# Designing an antibody Fv against an actinomycete glyoxalase

The target is a glyoxalase from Actinomycetes, possibly a single domain of the protein. Its site for the antibody combines a helix face with neighbouring strands and a loop.

Target sequence: MTGFHHVEVWITNLEEAVNEWGWLLNRLGFILENSWEEGQSWAIGSAYLTLTTSPNTTATAHDRRRPGVNHLAFKAGSPTSVDSIMSDAPVHGWRPLYHDRYPHAGGQDHYAGWLENTAGFKAEVVAEQVPHTREFLS

Starting Fv: VH: QVQLQQSGSEMARPGASVKLPCKASGDTSTNYLMHWVKQRHGHGPEWIGNILPSQGFTNYAEKFKNKVTLTVDRSSRTVYMHLSRLTSEDSAVYYCTRQGKNGAMAYWGQGTSLTVSS VL: DILMTQTPLSLPVSLGDQASISCRSSQNLLRSAGKTFLEWYLQRPGQSPKLLIYKASNRASGVPDRFSGSGSGTDFTLKISRVEAEDLGIYYCFQSFSSPRTFGGGTKLEIK

Predicted complex (target, then binder):
Amino acid sequence: MTGFHHVEVWITNLEEAVNEWGWLLNRLGFILENSWEEGQSWAIGSAYLTLTTSPNTTATAHDRRRPGVNHLAFKAGSPTSVDSIMSDAPVHGWRPLYHDRYPHAGGQDHYAGWLENTAGFKAEVVAEQVPHTREFLS
Amino acid sequence: QVQLQQSGSEMARPGASVKLPCKASGDTSTNYLMHWVKQRHGHGPEWIGNILPSQGFTNYAEKFKNKVTLTVDRSSRTVYMHLSRLTSEDSAVYYCTRQGKNGAMAYWGQGTSLTVSS
Amino acid sequence: DILMTQTPLSLPVSLGDQASISCRSSQNLLRSAGKTFLEWYLQRPGQSPKLLIYKASNRASGVPDRFSGSGSGTDFTLKISRVEAEDLGIYYCFQSFSSPRTFGGGTKLEIK
Repeated sequence: MTGFHHVEVWITNLEEAVNEWGWLLNRLGFILENSWEEGQSWAIGSAYLTLTTSPNTTATAHDRRRPGVNHLAFKAGSPTSVDSIMSDAPVHGWRPLYHDRYPHAGGQDHYAGWLENTAGFKAEVVAEQVPHTREFLS
Repeated sequence: QVQLQQSGSEMARPGASVKLPCKASGDTSTNYLMHWVKQRHGHGPEWIGNILPSQGFTNYAEKFKNKVTLTVDRSSRTVYMHLSRLTSEDSAVYYCTRQGKNGAMAYWGQGTSLTVSS
Repeated sequence: DILMTQTPLSLPVSLGDQASISCRSSQNLLRSAGKTFLEWYLQRPGQSPKLLIYKASNRASGVPDRFSGSGSGTDFTLKISRVEAEDLGIYYCFQSFSSPRTFGGGTKLEIK
């Protein structure tokens, strides 16, 4: 079986990352599997996401505009689940992005919300596309 | 030094609920997982689940999801294990244990002996 | 669920003997950065379990160097170079790799 084994996200402040990322990952159904002094591991199915500080970082701040990973996108279930996460996110350190085009900032067939945390990481929560019954009957 | 204080004995009738405390002292950090372990007399230990006290995130073994709820009172630094709809099968010693920096269950309470009988 | 199988179930020894206990997991316990989520615990009669080894081979604080853990993947071993009276009890391997976390069935180290 192929697919992602894991994603490792380097952060600079574990307590802040746990407050913000931990909330989001928990709402998305990730399970906190491991927690240690430098980081945490959050599982979903056979894959996992690791949040960790690292002595090997070369910068003090994340910059998603540099070549590399711009954001992570997560399946969030139904459109209602996306709406709920987006409504609750601000009190957990996640600022909505592209709100004037919500929920179709990524296109008419894409039901999603985008979030930025206090460290500048961008996350996208995406509804699973379920064809509308009327659209299928054509 | 981390110490975990548990009640020594608890008694309950079938069908009742009980709330078992685990109070942490010494190192008061809330960023370490607190686990619960069941051990019936003459049997090996069995992992129930855990909680991250700083955020309240929980994880349960499937067989305990409808029996156990873990909660935290941050002001008293106490984690509670709530057991519901008690039966004689719930009679056991229940340990709370906190992970250390290495991630393993480094600090253990003395255990609470729960007896469920009519 | 990850099955943890220990052998032997009972290990009679004389004080001063070397002892060796095996544990096999039904799945590989290795995660990123070479971390293997396998632990060993000792439960002496009437006491709470005590952590001996974490991440397959690291001794916990205060654990004598006569205890050593080894192995990787699915096969793990705990060795005691010279058994002392305080070492008697039941040894459990434990995986902290995934939920539900699970113990092995135990190995009772006892006097011949």

Numbering is sequential along each chain. Antibody residues are marked heavy or light, and unmarked residues belong to the target. All structures and outcomes here are a model's predictions, plausible but untested by experiment.

At the start, heavy CDR2 lies against the helix around Asn19 and Trp23. The CDR3 loops meet the stretch from Glu33 to Glu37, and light CDR1 reaches Tyr48.

## 1. Heavy p.Asn59His and p.Gly103Asn, light p.Ser32Asn

Heavy Asn59 in CDR2 rests on Ile31, and heavy Gly103 in CDR3 grazes Ser35. Light Ser32 in CDR1 touches His6 and hydrogen-bonds to Tyr48 through its backbone.

Predicted binding is stronger, and this design becomes the running best. Heavy His59 stays on Ile31, light Asn32 bonds to Thr50, and heavy Asn103 lies against Asn34 while bonding to the Ser35 backbone through both main chain and side chain. That grip on the strand is a plausible cause, though the replacements cannot be credited separately.

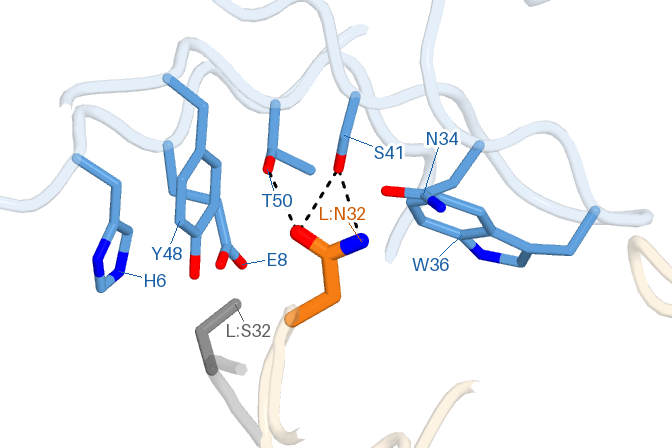
Light p.Ser32Asn near Trp36, Tyr48 and Thr50, with the old side chain gray, the new one orange and target residues blue. Throughout, dashed lines are the polar contacts of just the one model drawn; the text counts only contacts that most of the models share.

## 2. Light p.Phe37Tyr and p.Ser99Asn

Light Phe37 in CDR1 sits against Asn34, while light Ser99 in CDR3 hydrogen-bonds to Glu33.

Predicted affinity falls sharply. The model cannot place the antibody reliably, so there are no new contacts to interpret. The added hydroxyl may crowd Asn34, but either replacement could be responsible.

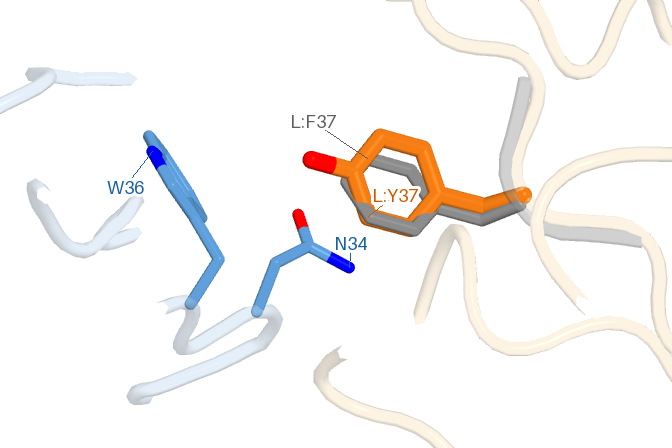
Light p.Phe37Tyr overlaid on the earlier pose, beside Asn34 and Trp36.

## 3. Heavy p.Phe57Tyr, light p.Ser96Ile

Heavy Phe57 in CDR2 nestles among Gly22, Trp23, Asn26 and Trp42. Light Ser96 in CDR3 bonds to Asn34 through its backbone.

Predicted binding is essentially unchanged, and neither replacement is kept. Heavy Tyr57 occupies the same patch and bonds to the Trp23 backbone, light Ile96 retains the Asn34 bond, and light Arg101 gains a salt bridge to Glu33. Preserving the ring and the main-chain bond probably explains the tolerance.

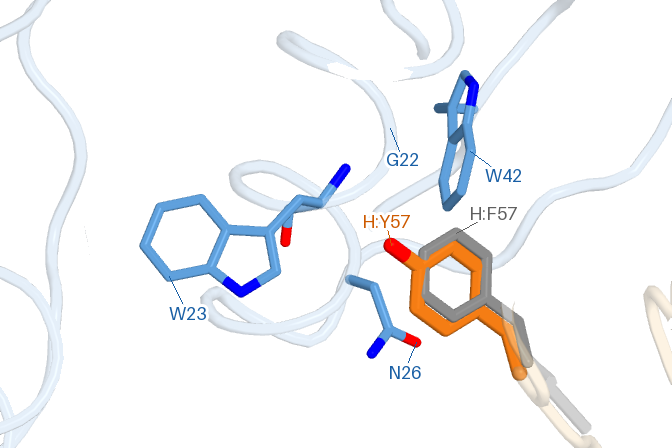
Heavy p.Phe57Tyr among Gly22, Trp23, Asn26 and Trp42.

## 4. Heavy p.Asn103Gly, light p.Phe97His

Heavy Asn103 holds Asn34 and Ser35, and the backbone of light Phe97 in CDR3 bonds to Asn34.

This design underperforms the running best in silico. Heavy Gly103 only brushes Asn34, and light His97 scarcely reaches Glu33. Light Arg31 gains a salt bridge to Glu33, which apparently cannot repay the hydrogen bonds lost along the strand.

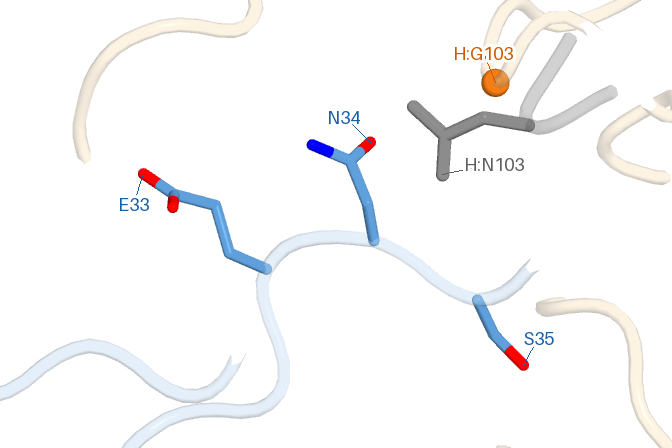
Heavy p.Asn103Gly beside Glu33, Asn34 and Ser35.

## 5. Heavy p.Asn103Gly, light p.Lys35Asn and p.Phe97His

The same strand contacts, heavy Asn103 and light Phe97, are replaced along with light Lys35, a CDR1 residue leaning on Trp36.

By the model, the result is less likely to bind than the running best. Light Asn35 finds no lasting partner, the other new residues make only glancing contact, and the pose shifts, with heavy Lys101 releasing Glu37. The strand seems less securely held.

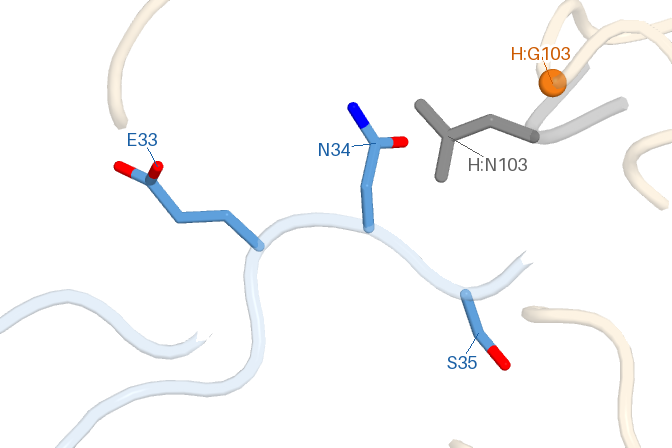
Heavy p.Asn103Gly with the target strand from Glu33 to Ser35.

## 6. Heavy p.Asn31Gln, light p.Arg31Asn

Both positions lie in CDR1 loops. Heavy Asn31 skims Glu15, whereas light Arg31 bonds to Asn34 and lies against Tyr48.

Predicted binding is much weaker, and no dependable pose emerges. Losing a long, positive light-chain residue near acidic Glu33 is a reasonable suspect, though the heavy replacement may contribute.

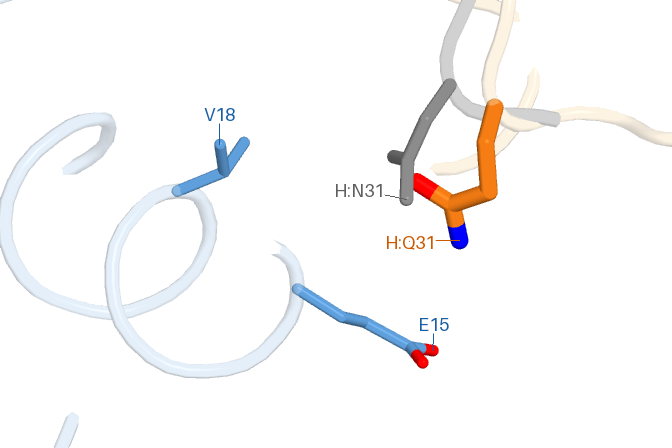
Heavy p.Asn31Gln overlaid on the earlier pose, near Glu15 and Val18.

## 7. Heavy p.Lys101Tyr

Heavy Lys101 in CDR3 runs alongside Glu37, and their backbones share a hydrogen bond.

With this single replacement, predicted affinity falls. Heavy Tyr101 makes no persistent contact, so even the backbone bond goes. A flexible, positive side chain probably suits this acidic loop better than a bulky ring.

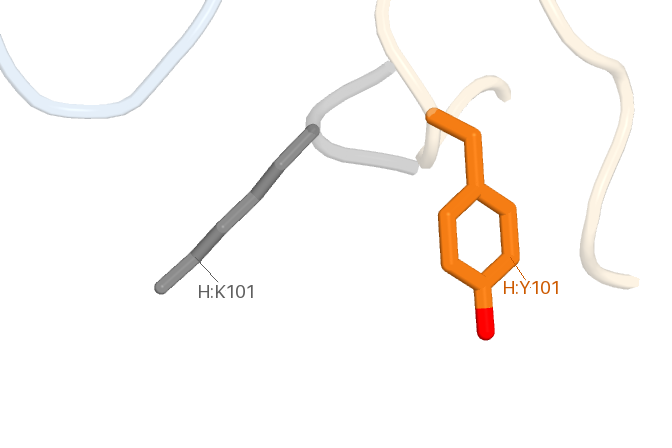
Heavy p.Lys101Tyr, with the earlier antibody overlaid on the new pose and no target residues drawn.

## 8. Heavy p.Leu33Asn, light p.Asn32Pro and p.Phe37Arg

Heavy Leu33 in CDR1 touches target Leu32, light Asn32 bonds to Thr50, and light Phe37 covers Asn34.

The design underperforms severely in silico, and its placement is uncertain. Two hydrophobic side chains become polar, while proline removes hydrogen-bond donors and constrains the loop. Any of these could account for the loss.

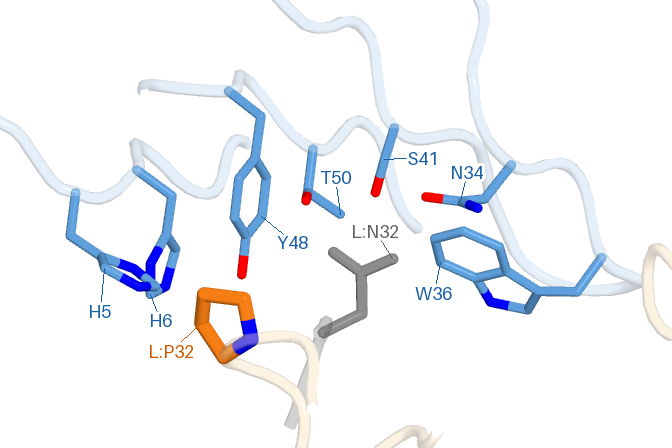
Light p.Asn32Pro overlaid on the earlier pose, near Trp36, Ser41, Tyr48 and Thr50.

## 9. Light p.Arg31Lys and p.Arg101Phe

Light Arg31 spans Asn34 and Tyr48, and light Arg101 in CDR3 bonds to the Glu33 backbone.

Predicted affinity rises, and both replacements join the running best. Light Lys31 keeps the arginine's partners and adds a salt bridge to Glu33, while light Phe101 presses against that glutamate. Pairing its charge and covering its side chain may outweigh the hydrogen bonds that light CDR3 gives up.

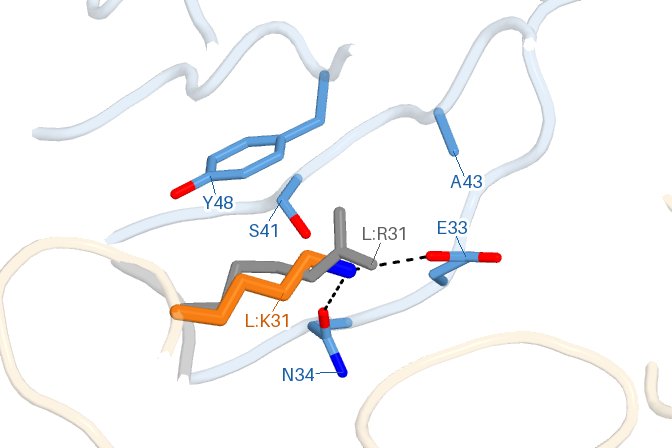
Light p.Arg31Lys beside Glu33, Asn34 and Tyr48.

## 10. Heavy p.Asn103Ser, light p.Phe101Trp

Heavy Asn103 contacts Asn34 and bonds to the Ser35 backbone, while light Phe101 rests on Glu33.

The model makes this pair less likely to bind. Light Trp101 still covers Glu33, but heavy Ser103 merely skims the strand. Serine is probably too short to hold the bond, although a cost from the larger ring cannot be excluded.

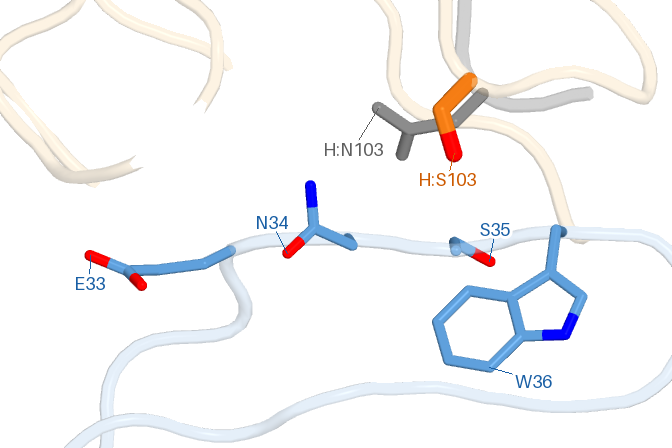
Heavy p.Asn103Ser alongside the strand from Glu33 to Trp36.

## 11. Light p.Lys31Arg

Light Lys31, which engages Glu33, Asn34 and Tyr48, reverts to arginine while light Phe101 stays.

Predicted binding is weaker, so lysine itself matters in this background and is retained. Arginine reaches the same partners, salt bridge included, so those contacts do not explain the difference. Neighbouring light Asn32 loses its hold on Trp36 and Tyr48, suggesting that the larger group disturbs the loop.

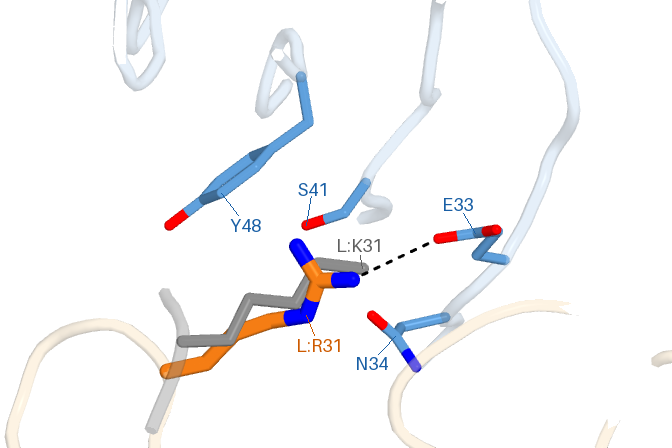
Light p.Lys31Arg with Glu33, Asn34, Ser41 and Tyr48.

## 12. Light p.Phe37Ile and p.Phe101Pro

The rings of light Phe37 and light Phe101 cover Asn34 and Glu33, respectively.

Predicted affinity falls steeply. Neither new residue maintains contact, the pose moves, and hydrogen bonds to Asn34, Ser35 and Glu37 are lost despite new ones forming elsewhere. The rings may together seat the antibody on the strand.

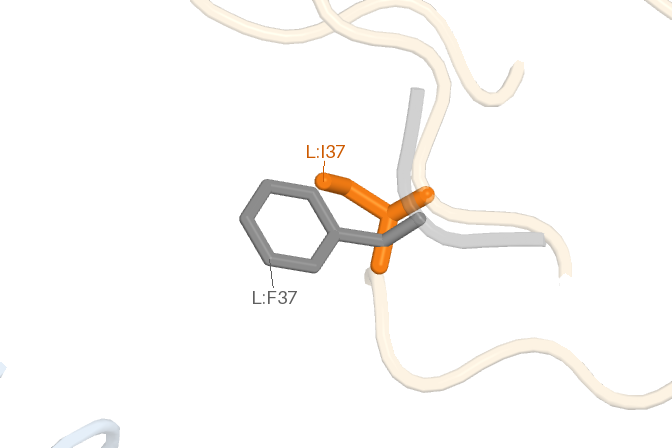
Light p.Phe37Ile, with the earlier antibody overlaid on the new pose and no target residues drawn.

## 13. Heavy p.Asn31Leu

Heavy Asn31 has only marginal contact with Glu15 and Ser35.

Leucine outperforms it in silico and enters the running best. Heavy Leu31 fits against Leu14, Glu15 and Val18, and its backbone bonds to Ser35. Adjacent heavy Thr30 gains a bond to Glu15. The benefit likely comes from covering a hydrophobic helix patch that the amide leaves unused.

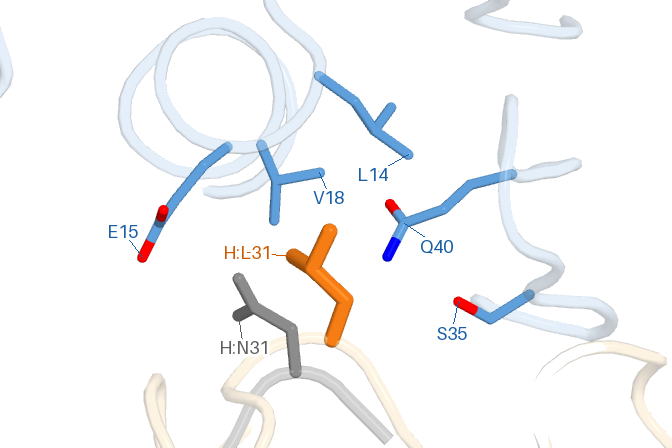
Heavy p.Asn31Leu near Leu14, Glu15, Val18 and Ser35.

## 14. Heavy p.Asn103Gly, light p.Phe37Leu and p.Ser99Asn

Heavy Asn103 bonds to Ser35 and, like light Phe37, touches Asn34. The light Ser99 backbone bonds to Glu33.

Predicted binding weakens. Light Asn99 engages Glu33 more fully, but heavy Gly103 and light Leu37 hardly reach the strand, and heavy Thr30 releases Glu15. The smaller side chains seem to lose more than the new amide recovers.

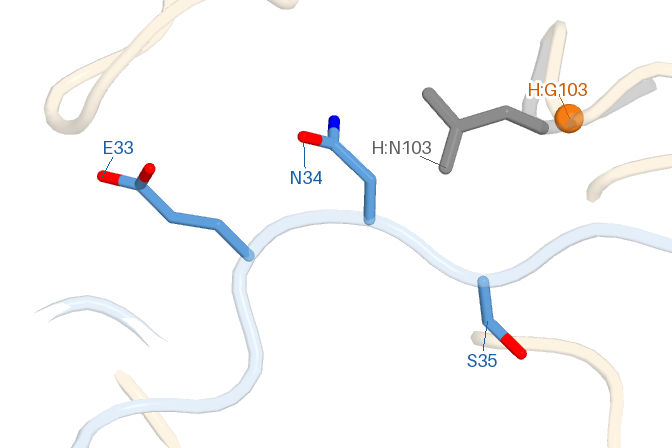
Heavy p.Asn103Gly next to Glu33, Asn34 and Ser35.

## 15. Heavy p.Leu31Asn and p.Asn103Gly, light p.Thr36Leu

Heavy Leu31 covers the helix patch and heavy Asn103 holds the strand, while light Thr36 in CDR1 has no regular target partner.

This design is far less likely to bind, by the model. Both heavy positions retain only faint contact, the heavy Thr30 bond disappears, and light Leu36 remains unengaged. Loosening helix and strand together probably explains the size of the loss, though an indirect effect of light Leu36 is possible.

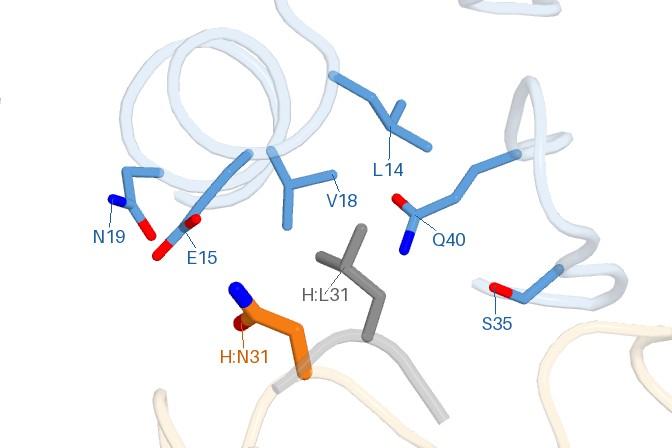
Heavy p.Leu31Asn near Leu14, Glu15, Val18 and Asn19.

## The resulting Fv

Design 13 is the best overall, with a confidently modelled interface and much stronger predicted binding than the start. It carries heavy p.Asn31Leu, p.Asn59His and p.Gly103Asn, with light p.Arg31Lys, p.Ser32Asn and p.Arg101Phe.

Final Fv: VH: QVQLQQSGSEMARPGASVKLPCKASGDTSTLYLMHWVKQRHGHGPEWIGNILPSQGFTHYAEKFKNKVTLTVDRSSRTVYMHLSRLTSEDSAVYYCTRQGKNNAMAYWGQGTSLTVSS VL: DILMTQTPLSLPVSLGDQASISCRSSQNLLKNAGKTFLEWYLQRPGQSPKLLIYKASNRASGVPDRFSGSGSGTDFTLKISRVEAEDLGIYYCFQSFSSPFTFGGGTKLEIK

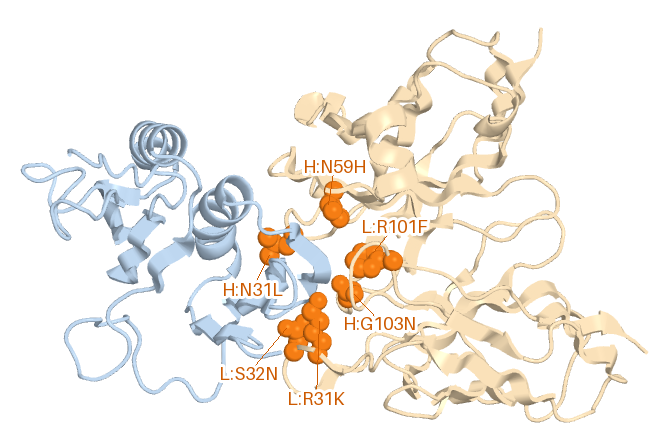
The final complex, with the target pale blue, the antibody pale orange and side chains that differ from the start as orange spheres.

## What this target wants

The predictions favor an antibody that hydrogen-bonds along Glu33 to Glu37 while covering the neighbouring helix. Single replacements give the clearest preferences: hydrophobic leucine at heavy 31 against Leu14 and Val18, lysine at heavy 101 beside Glu37, and lysine over arginine at light 31 beside Glu33.

Combined replacements suggest, less firmly, asparagine at heavy 103 for the Ser35 backbone, asparagine at light 32 for Ser41 and Thr50, and phenylalanines at light 37 and light 101 over the strand. Heavy 57 appears to accept either phenylalanine or tyrosine near Trp23 and Trp42.

The predictions argue against shortening heavy 103, putting tyrosine at heavy 101, or introducing proline at light 32 or light 101. Every design that replaces light Phe37 also underperforms, although always alongside other changes. Extra polar contacts elsewhere are not expected to compensate for a loosened grip on the strand.